Side-chain changes in a nanobody against the HyfR GAF domain

The target was the GAF domain of HyfR, a DNA-binding transcriptional activator from Escherichia coli. The site combined a helical surface, bearing exposed leucines and a proline, with neighbouring loops containing both nonpolar and charged residues. All structures were modelled, so every effect on binding described here is a prediction rather than a measurement.

Target sequence: DLDDLIADVAREIHHFFGLASVSMVLGDHRKNEKFSLWCSDLSASHCACLPRCMPGESVLLTQTLQTRQPTLTHRADDLFLWQRDPLLLLLASNGCESALLIPLTFGNHTPGALLLAHTSSTLFSEENCQLLQHIADRIAIAV

Starting nanobody: EVQLVESGGGLVQAGGSLRLSCVASGIIVSLTLMAWYRQPPGNERDWVATIFEEGTAYADSVKGRFTVSRDNAKNTLYLQMNSLEPEDTATYYCWDNKKQIWGQGTLVTVSS

Co-folded model of the target and the binder:
């Protein structure tokens, strides 16, 4: 159950890093499938209202899936992007100041990405990205 | 109690324009993320546009034709729809992220 999976992942991340917004974005962009957004209940209310909370076509998401590399962005550094990307607009409306997208990679497939966000610009660092990538790799096997 | 009331829908010929309004009470539209969605007949509700602070985002199918805006003095969200096509026929809903409330919808029919 994907809702149970994201809840378990959110608990693990909250245990290691404190409170963060934790979501999965699932879909195969190479097949032009609609993406679905799977939010943990622990990520506050920012995801509860949308039909599986996919806020639209995100350039940030597309870039992350195409490069297969994590993308870290801070609102203070990337204001133009944060004012035009529907995922970042949603995160900003909940007070987030930073976001990290980590591709979920399984073989030649990238079935989606792990979306993390936090109100502090200092939580996500290069070292934290590597640890979070290991978590994302486990998720990619399970989806 | 939060309430969102849409208006401005109607019948319009292809190529025409309409402006939808969403009057809010119980929330302040300038302090929350608000969005427009639409539900074509027989289909699921699709995202159209989002506004929060100075930022806006649009579905690819409406970019360049639709503009979301708001009037803080009237506590009202707008959707300006230009160059309308038959595929734009739908019931349009405004939505408030903070209270997660939908309006009742306003029907837009675009004839060929």
């Amino acid at each position: 159950d994907l809702d149970d999976l994201i809840a378990d992942v959110a608990r693990e991340i909250h245990h290691f890093f404190g409170l963060a917004s934790v979501s999965m974005v699932l879909g195969d962009h190479r097949k032009n499938e609609k993406f679905s957004l799977w939010c943990s209940d622990l990520s506050a209310s920012h995801c509860a209202c949308l039909p599986r909370c996919m806020p639209g076509e995100s350039v940030l998401l597309t870039q992350t899936l195409q490069t297969r590399q994590p993308t870290l962005t801070h609102r203070a550094d990337d204001l133009f992007l944060w004012q035009r990307d529907p995922l970042l607009l949603l995160l900003a409306s909940n007070g987030c100041e930073s976001a990290l997208l980590i591709p979920l990679t399984f073989g030649n497939h990238t079935p989606g990405a792990l979306l993390l966000a936090h109100t502090s610009s200092t939580l996500f660092s290069e070292e934290n990205c590597q640890l979070l990538q290991h978590i994302a790799d486990r998720i990619a096997i399970a989806v | 109690e939060v309430q969102l009331v849409e208006s401005g829908g109607g019948l319009v010929q292809a190529g025409g324009s309409l402006r939808l309004s969403c009057v809010a009470s119980g929330i302040i539209v300038s302090l929350t993320l608000m969005a427009w969605y639409r539900q074509p007949p027989g289909n699921e509700r699709d995202w159209v546009a989002t506004i929060f602070e100075e930022g806006t985002a649009y579905a690819d199918s409406v970019k360049g034709r639709f503009t979301v805006s708001r009037d803080n003095a009237k506590n009202t969200l707008y959707l300006q729809m230009n160059s309308l096509e038959p595929e734009d026929t739908a019931t349009y809903y405004c939505w408030d992220n903070k209270k997660q409330i939908w309006g009742q919808g306003t029907l837009v029919t675009v004839s060929s």

Residues were numbered sequentially along each chain, not by an antibody convention. In the starting model, binder L33 in CDR1 rested on target L89, L90 and S93. In the binder's CDR2, F52 covered target A92 and S93, A57 met target P86, E53 formed a salt bridge with target R75, and T56 shared a backbone hydrogen bond with target Q83. From the framework, D46 paired with target K34, W47 lay against target P55, G56 and P86, and D60 made a backbone hydrogen bond with target E57 despite their like charges. This design was the first baseline, meaning the best design so far, from which each mutant was made and against which it was judged.

The first mutant, F52L/G55L, was expected to reduce affinity greatly. It removed the aromatic ring from target A92 and S93 and put a bulky side chain where glycine had only grazed target Q83 and L89. The mutant could not be placed reliably on the target, so lost ring packing and crowding of CDR2 remained conjectures.

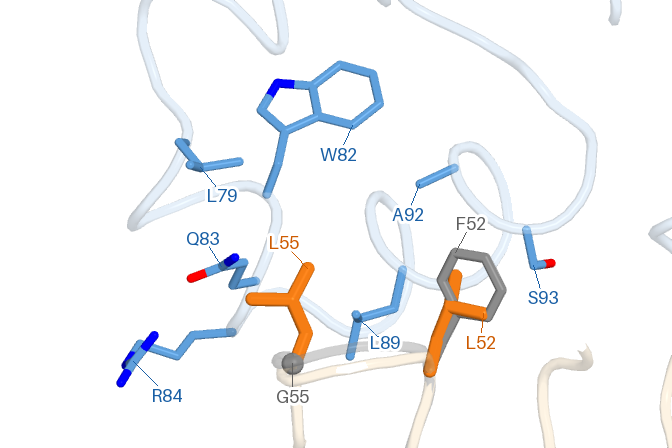
F52L/G55L overlaid on the baseline pose near target Q83, L89, A92 and S93, with old side chains gray, new ones orange and target residues blue. Only one of the repeated predictions is pictured each time, with dashes for its possible hydrogen bonds; the text counts only contacts that most of the models share.

A large reduction in affinity was also expected for F52L/G55N. Binder L52 lay on target L89 and S93 instead of A92 and S93, and binder N55 settled against target Q83 and L89. Framework Y37 and W102 gained contact with target C53, but the salt bridge to target R75 and the hydrogen bonds to target Q83 and E57 disappeared. The added packing apparently did not repay those losses.

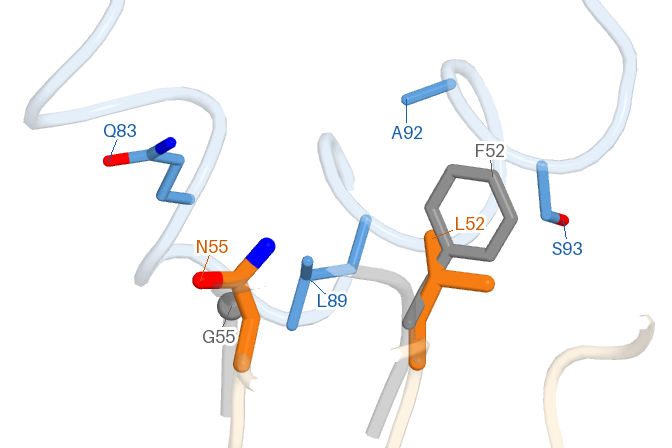
F52L/G55N beside target Q83, L89, A92 and S93.

In CDR3, N97Q/Q100M was expected to reduce affinity sharply. Binder N97 had only brushed target H46, L90, S93 and N94, and binder Q100 had been similarly peripheral to target A48 and C49. No dependable complex emerged, and such faint original contacts did not explain the loss.

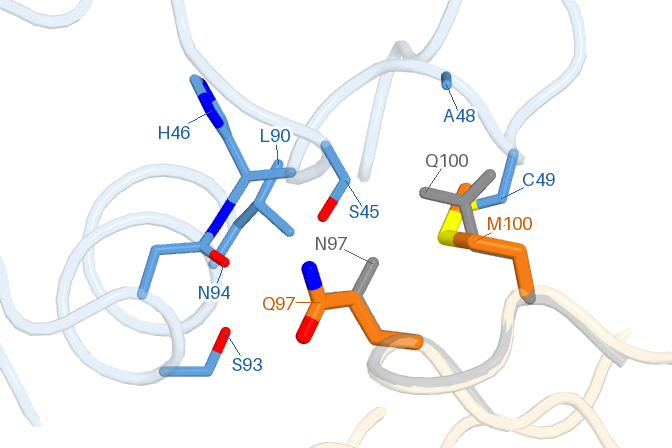
N97Q/Q100M on the baseline pose near target H46, A48, C49, L90, S93 and N94.

F52Y/W95M/Q100V was likewise expected to reduce affinity by a wide margin. It added a hydroxyl to the ring lying on target A92 and S93, while shrinking CDR3 residues that had lightly touched target A48, C49 and L50. Without a credible binding geometry, the effects could not be separated.

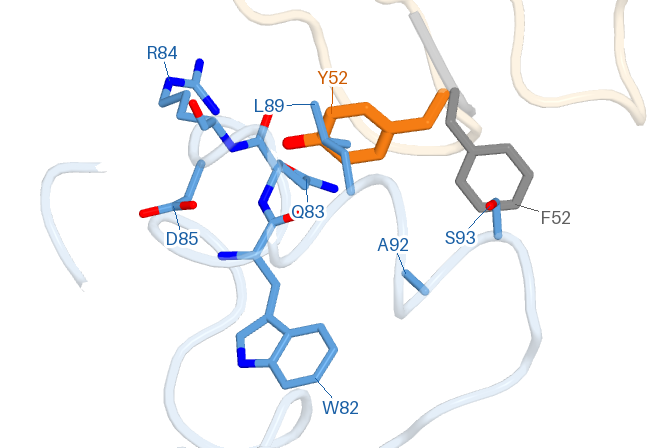
F52Y on the baseline pose near target Q83, L89, A92 and S93.

F52W/G55D/T56A was expected to enhance affinity and became the baseline. The larger ring of binder W52 lay against target L89 and S93, and binder D55 made fuller contact with target Q83 than glycine had. Binder A56 lost the backbone hydrogen bond to that glutamine. The nanobody shifted, giving up the salt bridge to target R75, the hydrogen bond to target E57 and the contact of binder L33 with target S93. In exchange, binder Y37 hydrogen-bonded to the backbone of target M54, and binder W47 and T50 to that of target P55. Backbone polar groups need partners when an interface shields them from water, so better pairing with this loop plausibly contributed, although no single change could be credited.

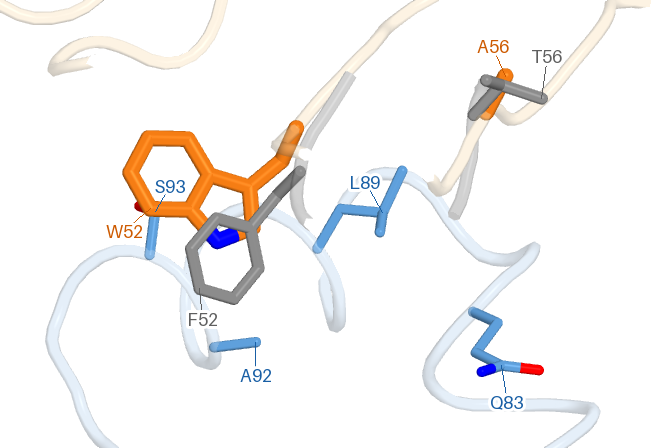
F52W and T56A beside target Q83, L89, A92 and S93.

Against this new baseline, D55S/A56G/Q100S was expected to reduce affinity markedly. Binder S55 still met target Q83, and binder G56 remained marginal. Binder Q100, however, had lain against target R52 and hydrogen-bonded to the backbone of target C53, whereas serine held no stable contact. Binder A57 also lost target R84. Serine was probably too short to reach the loop, though a more flexible CDR2 may have added to the cost.

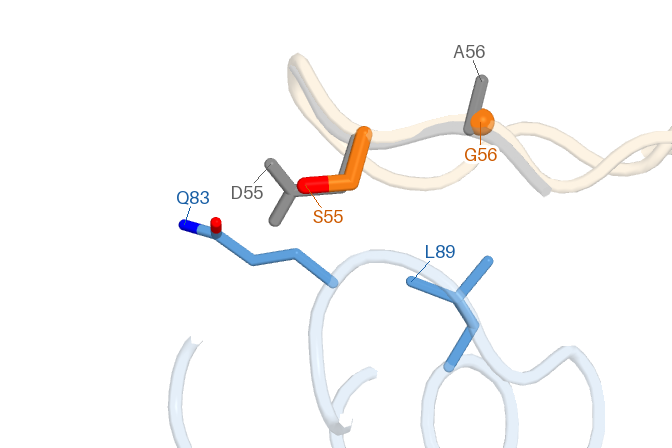
D55S and A56G beside target Q83 and L89.

For L33F/N97A/Q100E, the expectation was greatly reduced affinity. Binder L33 had fitted against target L89 and L90, binder N97 had made a backbone hydrogen bond with target R52, and binder Q100 had engaged target R52 and C53. The mutant's placement was uncertain. A rigid phenyl ring may have suited the leucine patch poorly, but that change was not tested alone.

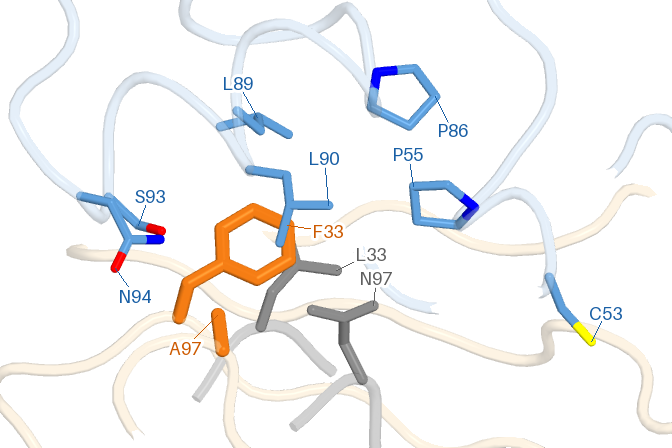
L33F and N97A among target C53, P55, P86, L89, L90 and S93.

L31K/W52F/D55N was expected to reduce affinity, though less severely. Binder position 31 made no lasting contact as either residue, F52 kept target L89 and S93, and N55 kept target Q83. The nanobody nevertheless moved, recovering starting contacts with target K34, E57 and S93. It lost the hydrogen bond from binder T50 to target P55, along with the packing of binder A57 on target R84 and binder W95 on target C53. This suggested that tryptophan and aspartate in CDR2 mattered partly through how they seated the whole binder.

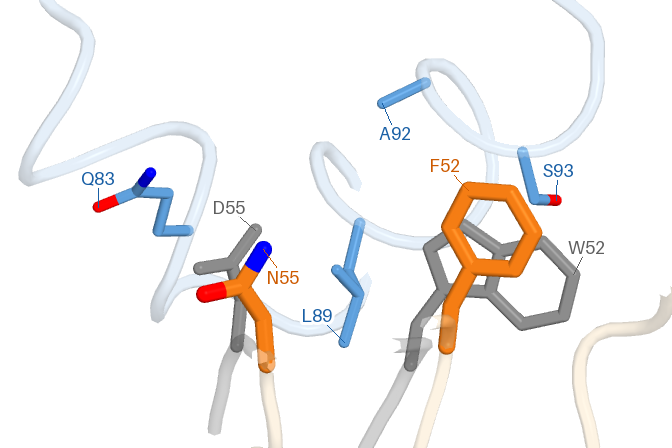
W52F and D55N beside target Q83, L89, A92 and S93.

T50V/A57I was expected to reduce affinity substantially. Valine resembles threonine in shape but lacks its hydroxyl, and binder V50 lost the bond to the backbone of target P55, merely skimming target L89. Binder I57 extended alanine's contacts with target R84 and P86 to D85 and L89. As the pose shifted, contacts with target K34, P55 and S93 returned elsewhere, but binder Y37 lost its bond to target M54, and binder W95 left target C53 and P55. Broader contact at position 57 seemed a poor substitute for a close fit to the loop.

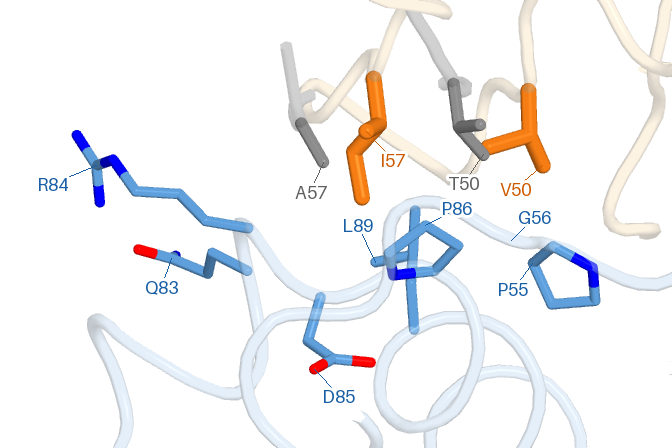
T50V/A57I among target P55, R84, D85, P86 and L89.

A steep reduction in affinity was expected from L33I/Q100R, which gave no trustworthy pose. Isoleucine branches closer to the backbone than leucine, perhaps spoiling the fit to target L89 and L90. Arginine put a positive charge where glutamine had touched target R52, making repulsion another possible cause.

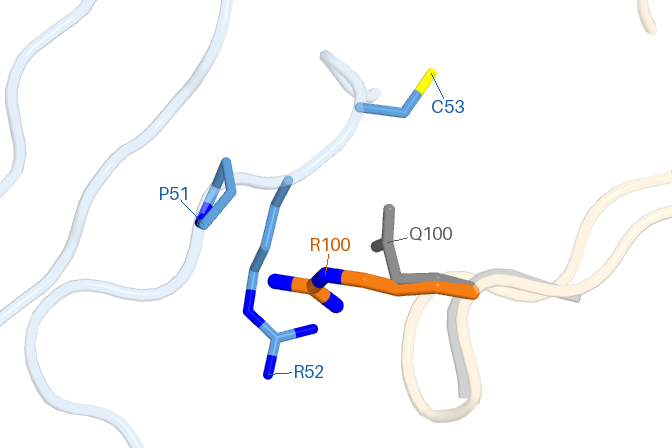
Q100R on the baseline pose beside target P51, R52 and C53.

A57D/K98R was also expected to reduce affinity strongly. Binder A57 had sat against target R84 and P86, while binder K98 had scarcely reached target R52. The new contacts could not be established, but partly burying a carboxylate against proline could have been costly, even with an arginine nearby.

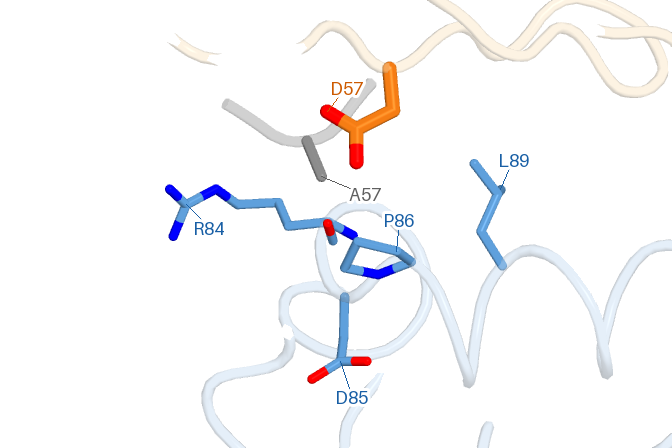
A57D beside target R84, D85, P86 and L89.

N97S/Q100E was expected to enhance affinity, and both changes were carried into the baseline. Binder S97 gave up the backbone hydrogen bond with target R52 and only grazed target C49, P51 and L90. Binder E100 lay against target P51 and bonded to the backbone of target R52, whereas glutamine had bonded to that of C53. Binder D46 regained its salt bridge with target K34, and binder W47 and W95 added packing on target P55 and P51 respectively, although binder A57 lost target R84. Glutamate preserves glutamine's reach, and its charge may have suited the nearby arginine. Yet Q100E had also been part of the unfavourable L33F/N97A/Q100E, so any benefit depended on the accompanying changes or could be outweighed by them.

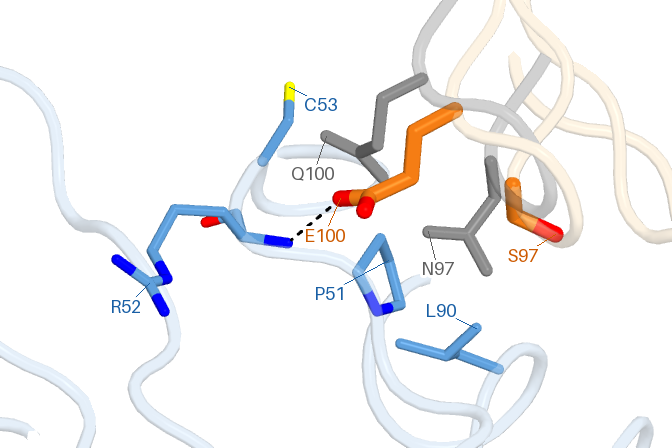
N97S/Q100E beside target P51, R52, C53 and L90.

Made from that baseline, L33Q/W95L/E100F was expected to reduce affinity greatly. It placed a polar amide at target L89 and L90, removed the indole spanning target P51, C53 and P55, and replaced the glutamate bonded to target R52. No reliable arrangement was found, and any of these changes could have contributed.

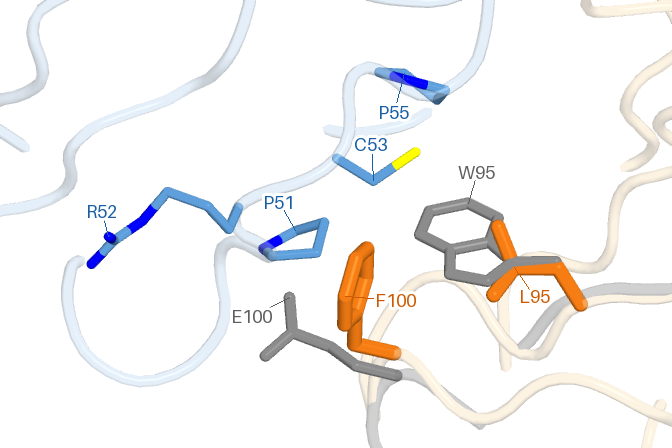
W95L and E100F on the baseline pose beside target P51, R52, C53 and P55.

Much reduced affinity was expected for T50E/D55E/S97E as well. Binder T50 had bonded to the backbone of target P55, D55 had met target Q83, and S97 had lain loosely near target C49, P51 and L90. The model did not settle on a pose, but long acidic side chains at binder positions 50 and 97 probably matched these largely nonpolar surroundings badly.

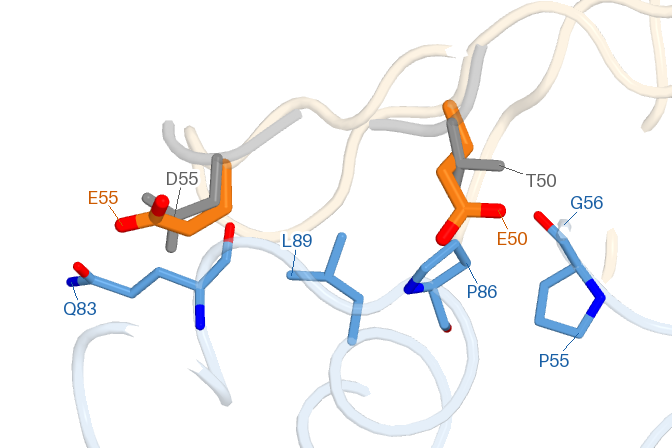
T50E and D55E on the baseline pose near target P55, G56, Q83, P86 and L89.

L33M/D55V was expected to reduce affinity considerably, and its binding geometry was unresolved. Methionine kept a nonpolar group for target L89 and L90 but was more flexible than leucine, while valine removed the polar group beside target Q83. Hydrophobicity alone may have been insufficient at binder position 33, or valine may have strained CDR2.

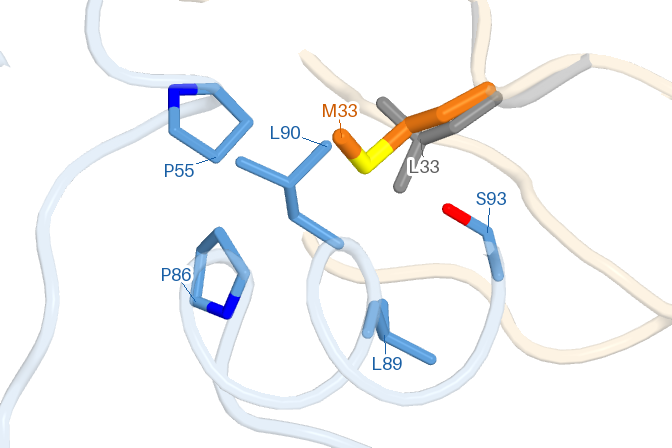
L33M on the baseline pose near target P55, P86, L89, L90 and S93.

With L33S/D55E/A57R, a large reduction in affinity was again expected. Serine offered little surface to target L89 and L90, glutamate lengthened the residue at target Q83, and arginine replaced a methyl group resting on target P86. Lost packing and crowding were both plausible, though no convincing complex was available to distinguish them.

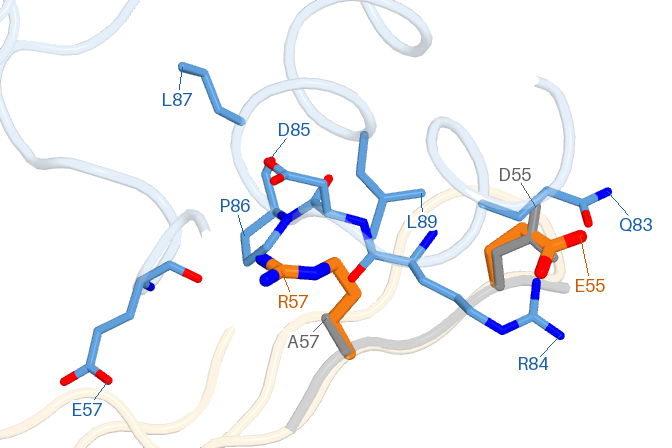
D55E and A57R on the baseline pose near target E57, Q83, R84, D85 and P86.

W52Q/W95Y was expected to reduce affinity severely. Binder W52 had rested on target S93, and binder W95 had covered target P51, C53 and P55. The mutant could not be positioned with confidence. Tyrosine remained aromatic but offered less surface to the prolines, and glutamine abandoned the ring entirely, so either change might have loosened the fit.

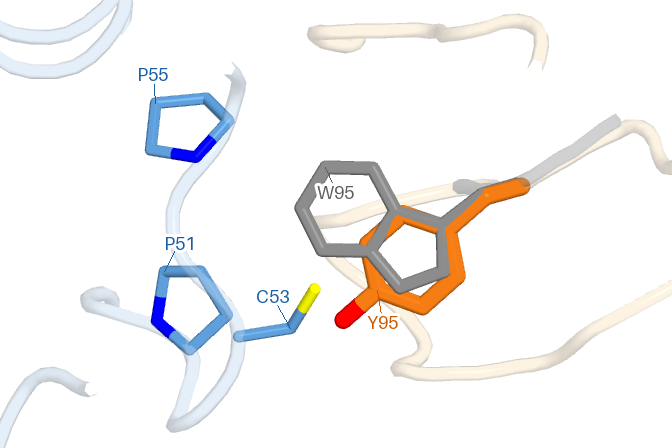
W95Y on the baseline pose beside target P51, C53 and P55.

The best design overall therefore carried F52W/G55D/T56A/N97S/Q100E. Together these changes were expected to enhance affinity greatly over the starting nanobody, and the interface was modelled with confidence.

Final nanobody: EVQLVESGGGLVQAGGSLRLSCVASGIIVSLTLMAWYRQPPGNERDWVATIWEEDAAYADSVKGRFTVSRDNAKNTLYLQMNSLEPEDTATYYCWDSKKEIWGQGTLVTVSS

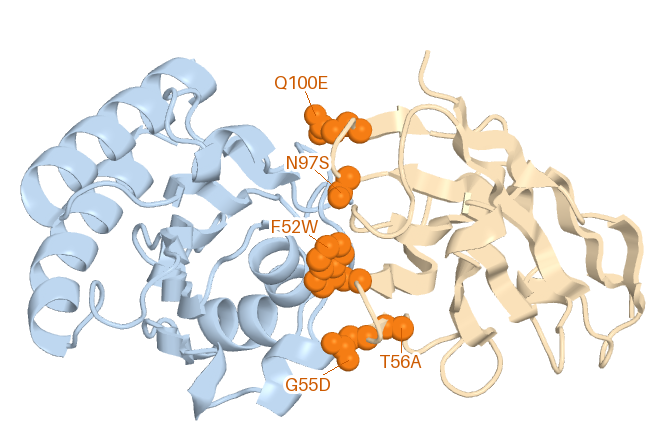
The whole final complex, with the target pale blue, the binder pale orange and side chains that differ from the start as orange spheres.

Taken together, the predictions favoured a binder that held the helical surface and the adjacent loop at once. On the helical side, they favoured leucine at binder position 33 against target L89 and L90, tryptophan at 52 against target S93, aspartate at 55 beside target Q83, and a small alanine at 57 against target P86. Along the target loop from P51 to E57, they favoured aromatic packing from binder Y37, W47, W95 and W102, with hydrogen bonds to the target backbone from binder Y37, W47, T50 and E100. Binder D46 added a salt bridge to target K34, while small residues sufficed at binder positions 56 and 97.

The predictions disfavoured mutants that replaced binder L33, T50 or W95, removed the aromatic ring at 52, enlarged A57, or put a short, nonpolar or positive side chain at 100. Because every mutant combined changes, these preferences were inferences about positions acting together. Both favourable mutants improved the modelled fit to the target loop, partly through binder residues that had not themselves been changed.